# Editing a minibinder against a Clostridiaceae metal-dependent transcriptional regulator

The target is a metal-dependent transcriptional regulator from Clostridiaceae.

Target sequence: MHNIVDSSENYLEAIYRIKLNQQCVRSIDVANFLDLSKASVSRAMKKLKDSKLIDINNDAFIELTEEGKKIATSIYEKHMFLRQFFIKIGVDEAVADKDACKVEHVISEESFEKMKKYFNP

Starting binder: QSLFFGGSDAEFIRFILEMLAEFREQLKKNGDSPEMREVIEIFKKLLKIAKKRQKRRKKKKKKKKKKKN

Predicted starting complex, target first:
Amino acid sequence: MHNIVDSSENYLEAIYRIKLNQQCVRSIDVANFLDLSKASVSRAMKKLKDSKLIDINNDAFIELTEEGKKIATSIYEKHMFLRQFFIKIGVDEAVADKDACKVEHVISEESFEKMKKYFNP
Amino acid sequence: QSLFFGGSDAEFIRFILEMLAEFREQLKKNGDSPEMREVIEIFKKLLKIAKKRQKRRKKKKKKKKKKKN
């Protein structure tokens, strides 16, 4: 089972990524993006709201709080760097995206900084 | 500053091996983690790709030397 931190990071990153292409984000958008049930996403959104990582307005639109955005942008940075890193080595683009998703939540900040130094000496 | 390090294949392979060693130590310290095991498998595959690229580039270098000589 994934720990709660990993689940939160996936949802926060998804919200951030959807907002890059859409003005408004609702639970159904997150469900479609992550290929999860609406019920599961609704429960997760309530939990994130209770943790003050998102707000949900009267129109049911999801917004990242400042703290939620910090987490989401941190994970997104790791995603994009790792994806590019894998593609450059010759990993297929679709596989690279999936592998980046798996690594970004587990890699320590120290390890990630070492990777960035290797490619940006 | 350089945005990319275009170092040798050997340096890149050493880096991947160092990352694998670090991930394995984290697994030992923090206990068994399916997520970290999956990351280790991903980097093992990356190592395979890197070694294959090194082999291919060595063959290309040999061909270029023969042509010049």

All structures and binding outcomes here are computed predictions, not measurements.

## 1. I42N

Q: Ile42, in the binder's second helix, rests against target Phe86, Asp99 and Lys102. Is I42N worth synthesizing for tighter binding?

A: No, it is predicted to bind worse, and no reliable bound structure emerges. Polar asparagine probably cannot replace isoleucine against an aromatic ring and a lysine's hydrocarbon stem. The starting design remains the current lead.

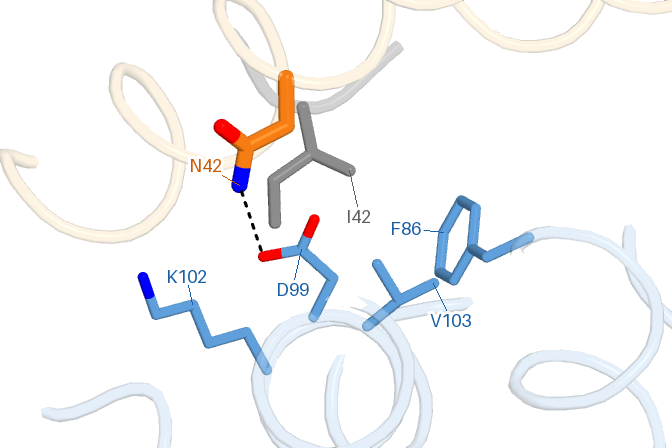
I42N beside target Phe86, Asp99 and Lys102, with the old side chain gray, the new one orange and target residues blue. Only one of the repeated predictions is pictured each time, with dashes for its possible hydrogen bonds; the text counts only contacts that most of the models share.

## 2. E22Q+E38K

Q: Binder Glu22, in the first helix, hydrogen-bonds to target Ser111 and pairs with Lys114. Binder Glu38, in the second, forms a salt bridge with target Lys102. Does E22Q+E38K improve, impair or maintain binding?

A: It impairs predicted binding, leaving the binder's placement uncertain. The new lysine may repel target Lys102, but neither edit is tested alone.

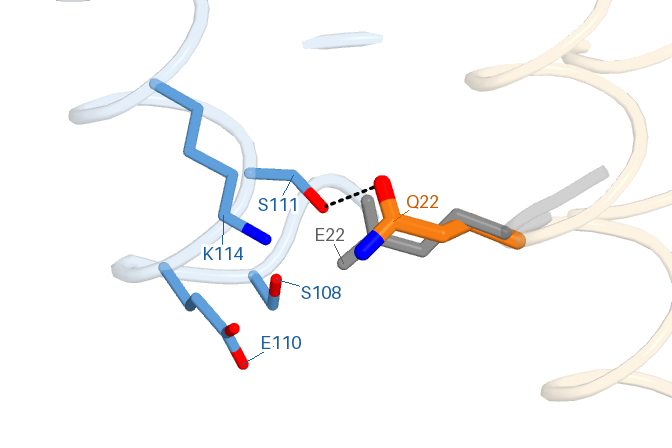
E22Q near target Ser111 and Lys114.

## 3. F5Y+E35I

Q: Binder loop residue Phe5 touches target Phe119, while second-helix Glu35 sits near the target's similarly charged Asp6. Would F5Y+E35I make a poorer binder?

A: Yes, a poorer one is predicted, with no dependable binding geometry. Removing a likely repulsion is evidently not enough in this pair, and the contacts do not say why.

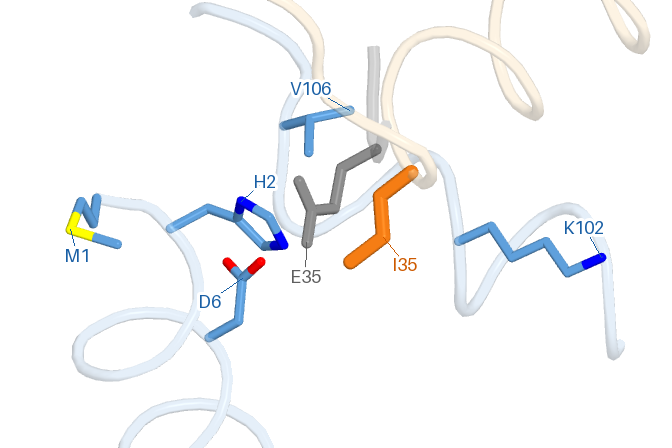
E35I near target Asp6, Lys102 and Val106.

## 4. F15M+F23L

Q: In the binder's first helix, Phe15 lies against target Lys114, Met115 and Tyr118, and Phe23 against target Ile107. Is F15M+F23L a weaker or stronger partner?

A: Weaker, by prediction, and the complex is poorly defined. Both replacements are hydrophobic, so the rings' size or shape may be what is missed.

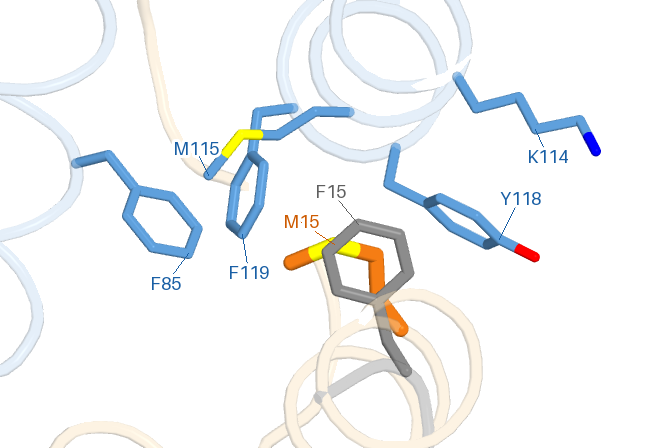
F15M beside target Lys114, Met115 and Tyr118.

## 5. S2N+E35K

Q: Binder loop residue Ser2 grazes target Asn120 and Pro121, and binder Glu35 still neighbors target Asp6. Is S2N+E35K a better binder than the current lead?

A: Yes, it is predicted to be better and becomes the current lead. Binder Asn2 finds no lasting contact, and Lys35 only brushes target Asn3 and Val106. Binder Glu11 now meets target Tyr118, while binder Phe43 replaces Ile42 against target Phe86. A positive charge near target Asp6 plausibly helps, though the edits cannot be credited separately.

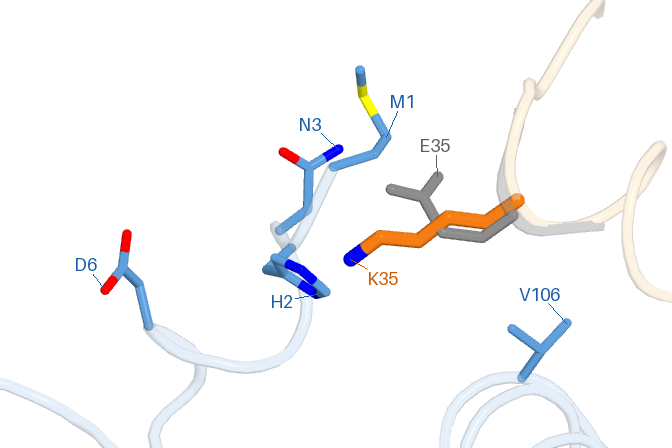
E35K near target Asn3, Asp6 and Val106.

## 6. I49A

Q: Binder Ile49, in the second helix, covers target Ile89 and Gly90. Is I49A worth making for tighter binding?

A: No, it is expected to bind worse. Alanine keeps no consistent hold on the target, probably because it is too short. Binder Glu18 gains a salt bridge to target Lys114, but binder Glu11 leaves target Tyr118 and the packing around target Phe86 shifts.

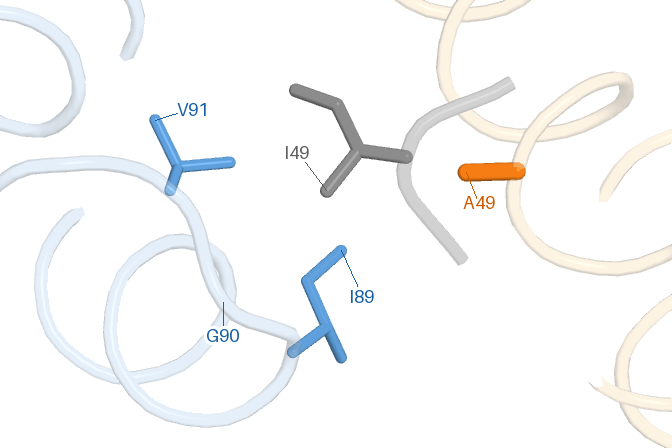
I49A beside target Ile89, Gly90 and Val91.

## 7. F15I+K35Y

Q: Binder Phe15 nestles among target Lys114, Met115, Tyr118 and Phe119, while binder Lys35 skims target Asn3 and Val106. What should F15I+K35Y do to binding?

A: It greatly impairs modelled binding, and no trustworthy complex results. Branched isoleucine may fit the ring's site badly, and tyrosine removes the positive charge near target Asp6. Either could contribute.

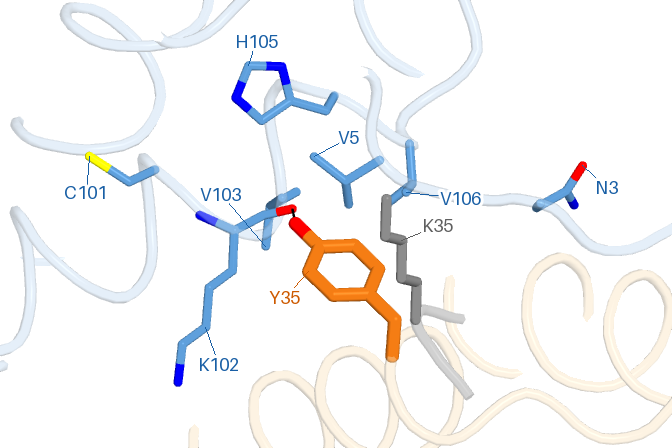
K35Y near target Asn3, His105 and Val106.

## 8. V39I+I49T

Q: Along the binder's second helix, Val39 meets target Val103 and Val106, and Ile49 meets target Ile89 and Gly90. Suppose V39I+I49T were present: would binding suffer?

A: Yes, severely in the prediction, which cannot place the binder reliably. Isoleucine may crowd the target's valines, while threonine brings a hydroxyl to a nonpolar contact.

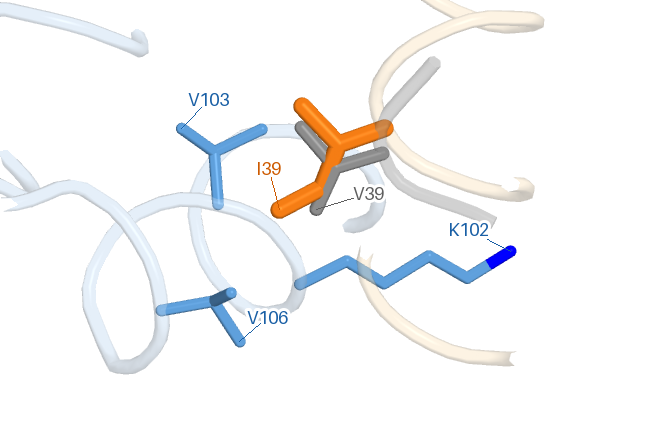
V39I beside target Lys102, Val103 and Val106.

## 9. Q1E+E22K

Q: The binder's terminal Gln1 has no regular partner, and its Glu22 hydrogen-bonds to target Ser111. Does Q1E+E22K give a weaker or stronger binder?

A: A far weaker one is predicted, with its position unresolved. Repulsion between the new lysine and target Lys114 is a reasonable guess, although Q1E may also matter.

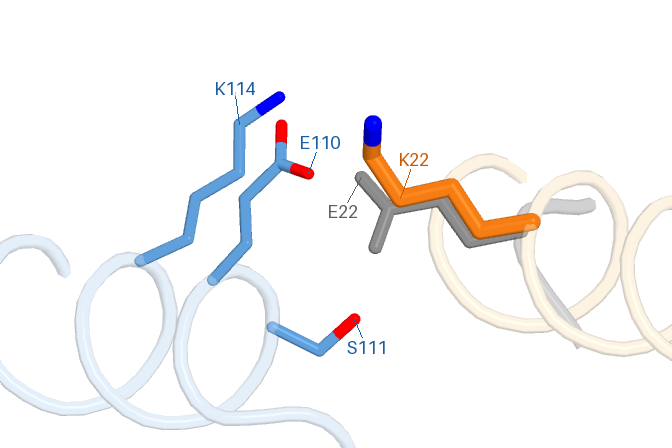
E22K near target Glu110, Ser111 and Lys114.

## 10. F5D+E11D

Q: Binder Phe5 now leans on target Gln84 and Lys88, and first-helix Glu11 on target Tyr118. Does F5D+E11D bind better than the current lead?

A: Yes, it is computed to bind better, and both edits are carried forward. Binder Asp5 has no persistent contact, Asp11 only grazes target Tyr118, and binder Met19 leaves target Ser111. These losses do not explain the gain, though an acid near target Lys88 may be favorable.

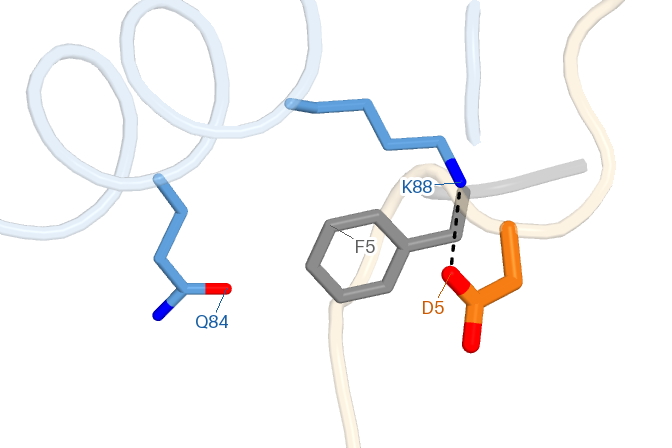
F5D near target Gln84 and Lys88.

## 11. A50S

Q: Binder Ala50, in the second helix, lightly touches target Ile89. Is A50S worth synthesizing to tighten binding?

A: No, predicted binding is worse. Serine keeps the light touch, but binder Leu46 loses target Phe85. A hydroxyl may suit this hydrophobic edge poorly, and serine favors helices less than alanine does.

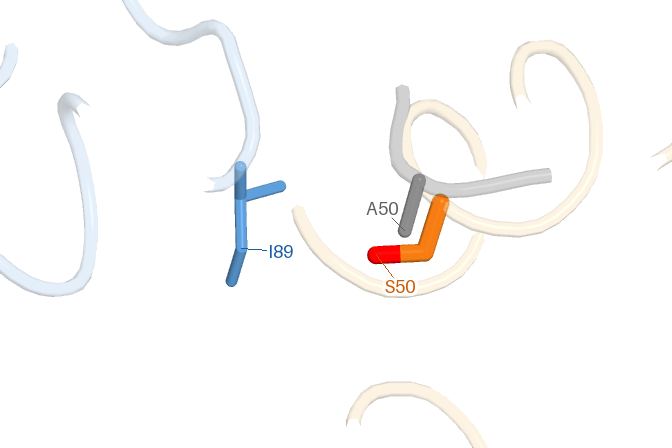
A50S beside target Ile89.

## 12. V39H

Q: Binder Val39 sits against target Val103 and Val106. Will V39H improve, impair or maintain binding?

A: It sharply impairs predicted binding, leaving no credible bound arrangement. Histidine is probably too bulky and polar for this compact hydrophobic contact.

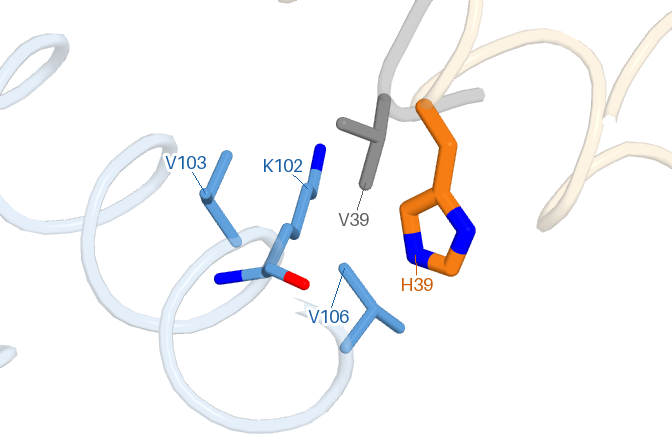
V39H beside target Lys102, Val103 and Val106.

## 13. V39Q

Q: Suppose V39Q instead replaces the binder valine facing target Val103 and Val106. Would the binder be poorer?

A: Yes, it is predicted to be far poorer, again without a settled placement. Flexible glutamine fares badly too, suggesting that the site needs something small and nonpolar.

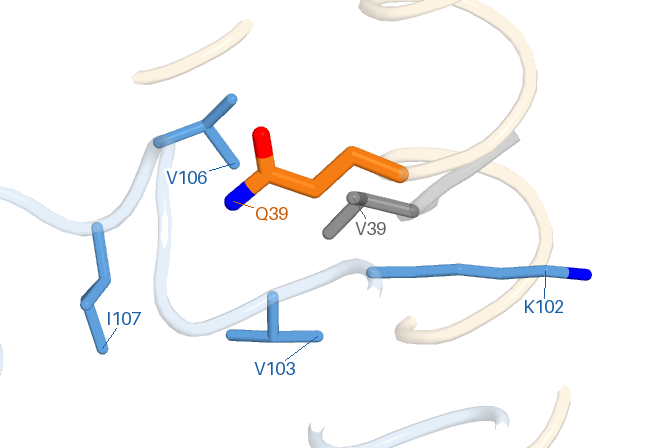
V39Q beside target Val103, Val106 and Ile107.

## 14. L46A

Q: Binder Leu46, in the second helix, contacts target Phe85, Phe86 and Ile89. Is L46A a weaker or stronger partner?

A: Stronger, by prediction, and it becomes the current lead. Alanine retains only target Phe86, but binder Phe23, Ile42 and Ile49 gain contacts with target Met115, Phe86 and Val91, respectively. The smaller side chain may let the surrounding surfaces settle closer together.

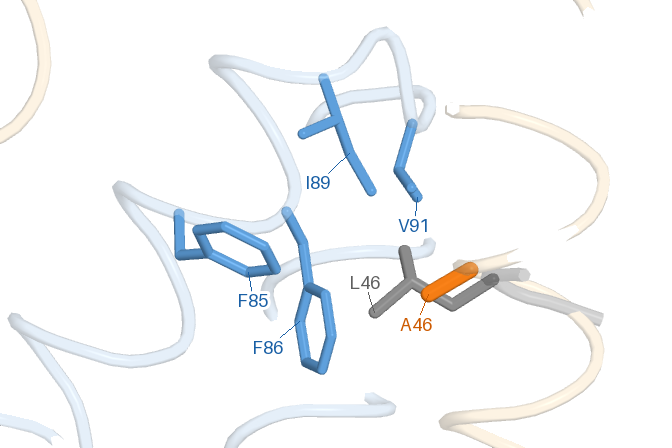
L46A among target Phe85, Phe86, Ile89 and Val91.

## 15. L3K+F12L

Q: Binder loop residue Leu3 touches target Phe81, and first-helix Phe12 sits among target Phe85, Lys88, Ile89 and Phe119. Is L3K+F12L better than the current lead?

A: No, it is modelled as a poorer binder. Binder Lys3 has no stable contact, Leu12 keeps only target Ile89, and binder Phe4 loses target Phe81, Gln84 and Phe85. Together, the edits seem to loosen the hold on this aromatic patch.

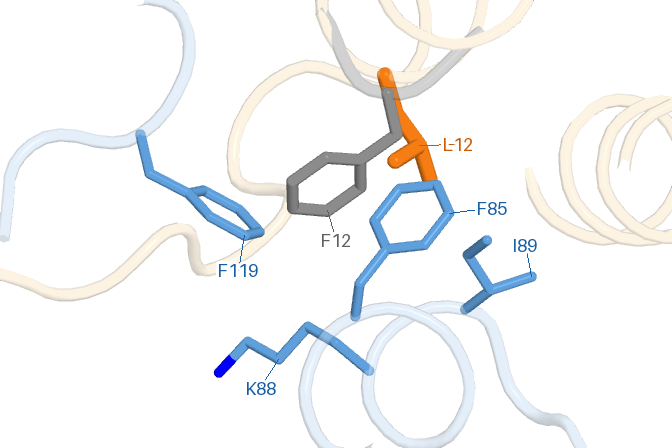
F12L among target Phe85, Lys88, Ile89 and Phe119.

## 16. F12L+I49A

Q: Binder Phe12 occupies that same patch, while binder Ile49 now rests on target Gly90 and Val91. Is F12L+I49A worth making for tighter binding?

A: No, it is expected to bind far worse. Binder Leu12 retains target Phe85 and Ile89, and binder Ala49 scarcely reaches the latter. Binder Glu22, Phe23 and Gln26 lose their links to target Lys114, Met115 and Ser111, respectively. Shrinking both side chains may unsettle the wider interface.

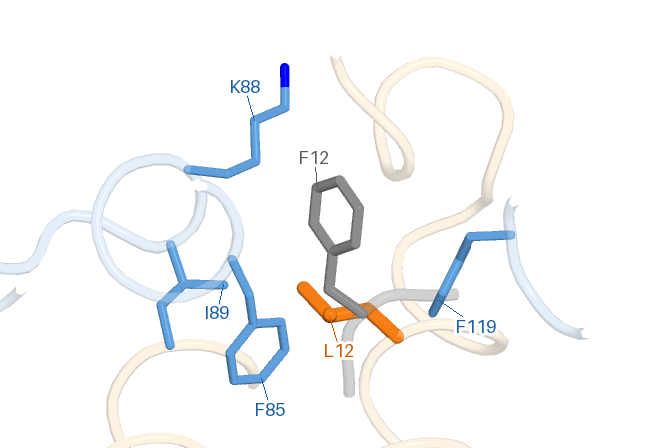
F12L beside target Phe85, Ile89 and Phe119.

## 17. F15L+E38A

Q: Binder Phe15 contacts target Phe85, Met115, Tyr118 and Phe119, and binder Glu38 pairs with target Lys102. Does F15L+E38A improve, impair or maintain binding?

A: It roughly maintains predicted binding and is not adopted. Leucine keeps the ring's partners, while alanine loses the salt bridge. Binder Phe43 replaces Phe23 against target Met115. In this combination, neither the ring nor the bridge appears essential.

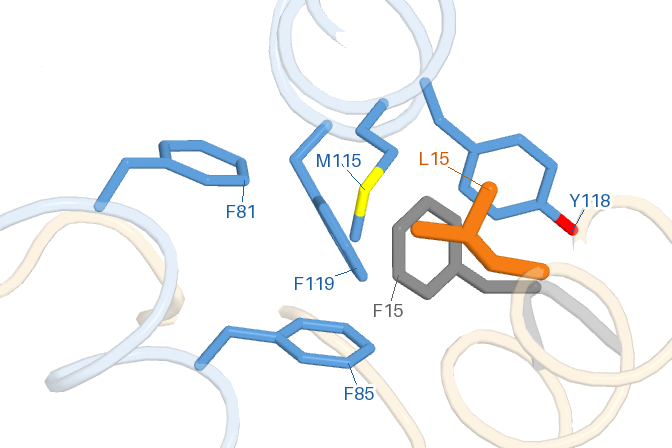
F15L among target Phe85, Met115, Tyr118 and Phe119.

## 18. I16L+E22I

Q: In the binder's first helix, Ile16 touches target Phe85, and Glu22 bonds with target Ser111 and Lys114. Would I16L+E22I make a poorer binder?

A: No, it is predicted to be about as good, and the current lead stays. Binder Leu16 keeps target Phe85, binder Ile22 only brushes the old polar partners, and binder Phe43 gains target Met115. The lost bonds may be worth little, perhaps because water competes for them.

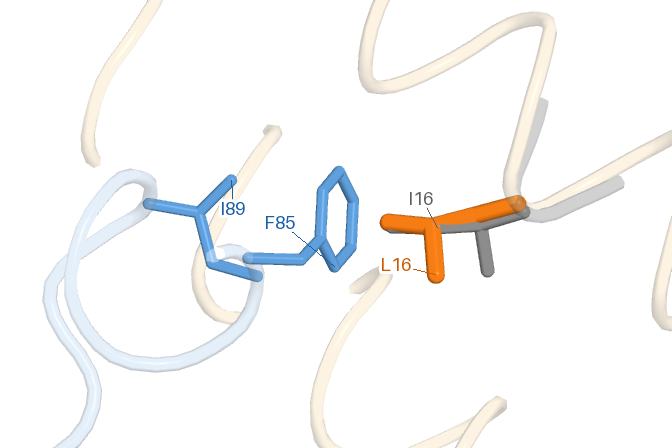
I16L beside target Phe85 and Ile89.

## 19. R53Q

Q: Binder Arg53, in the second helix, lies on target Ile89, near the target's positive Lys88. Is R53Q a weaker or stronger partner?

A: Apparently neither, by prediction, so it is not kept. Glutamine just skims target Lys88, Ile89 and Gly90. Relief from repulsion may offset the reduced packing.

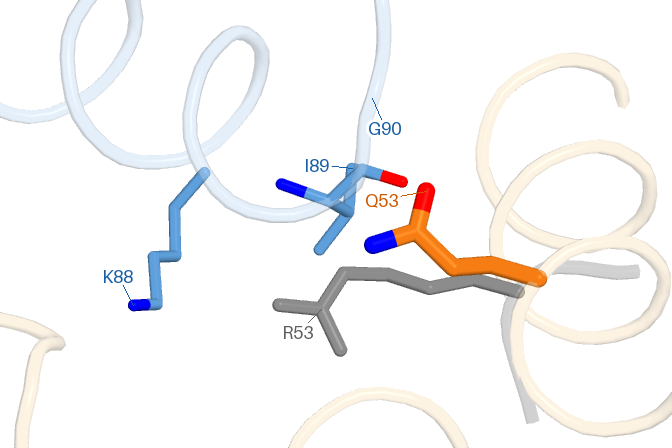
R53Q near target Lys88, Ile89 and Gly90.

## What this target wants from a binder

The best design carries S2N+F5D+E11D+E35K+L46A and is predicted to bind far better than the start, with a confidently modelled interface.

Final sequence: QNLFDGGSDADFIRFILEMLAEFREQLKKNGDSPKMREVIEIFKKALKIAKKRQKRRKKKKKKKKKKKN

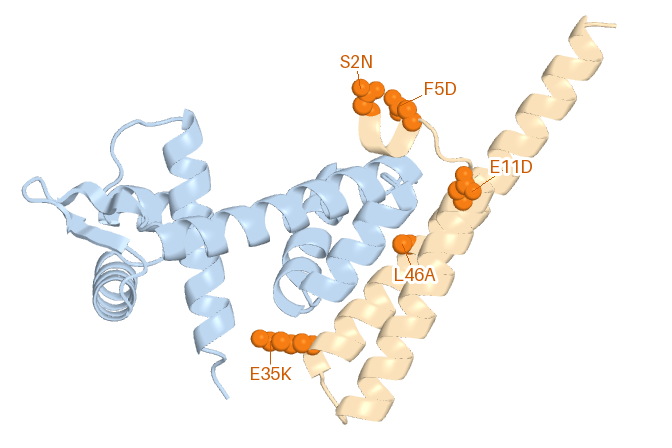
The final complex, with the target pale blue, the binder pale orange and side chains that differ from the start as orange spheres.

The predictions favor a hydrophobic face with carefully matched side-chain sizes. Binder Leu3, Phe4, Phe12 and Phe15 cover the target's aromatic patch of Phe81, Phe85, Tyr118 and Phe119, while binder Met19 and Phe23 meet target Met115. Along the binder's second helix, the preferences are compact valine at 39, nonpolar isoleucine at 42 and 49, and alanine at 46 and 50.

Around that face, they appear to favor complementary charge. In the final model, binder Asp5, Lys35 and Lys45 form salt bridges with target Lys88, Asp6 and Asp99, respectively. The bridges from binder Glu22 and Glu38 seem dispensable, although variants with lysine at either position fare worse.

The predictions argue against polar side chains at binder positions 39, 42 and 50, extra bulk at 39 or 46, and shortening Ile49. Judging only from paired edits, leucine can be tolerated at binder position 15, whereas Phe12 is best kept.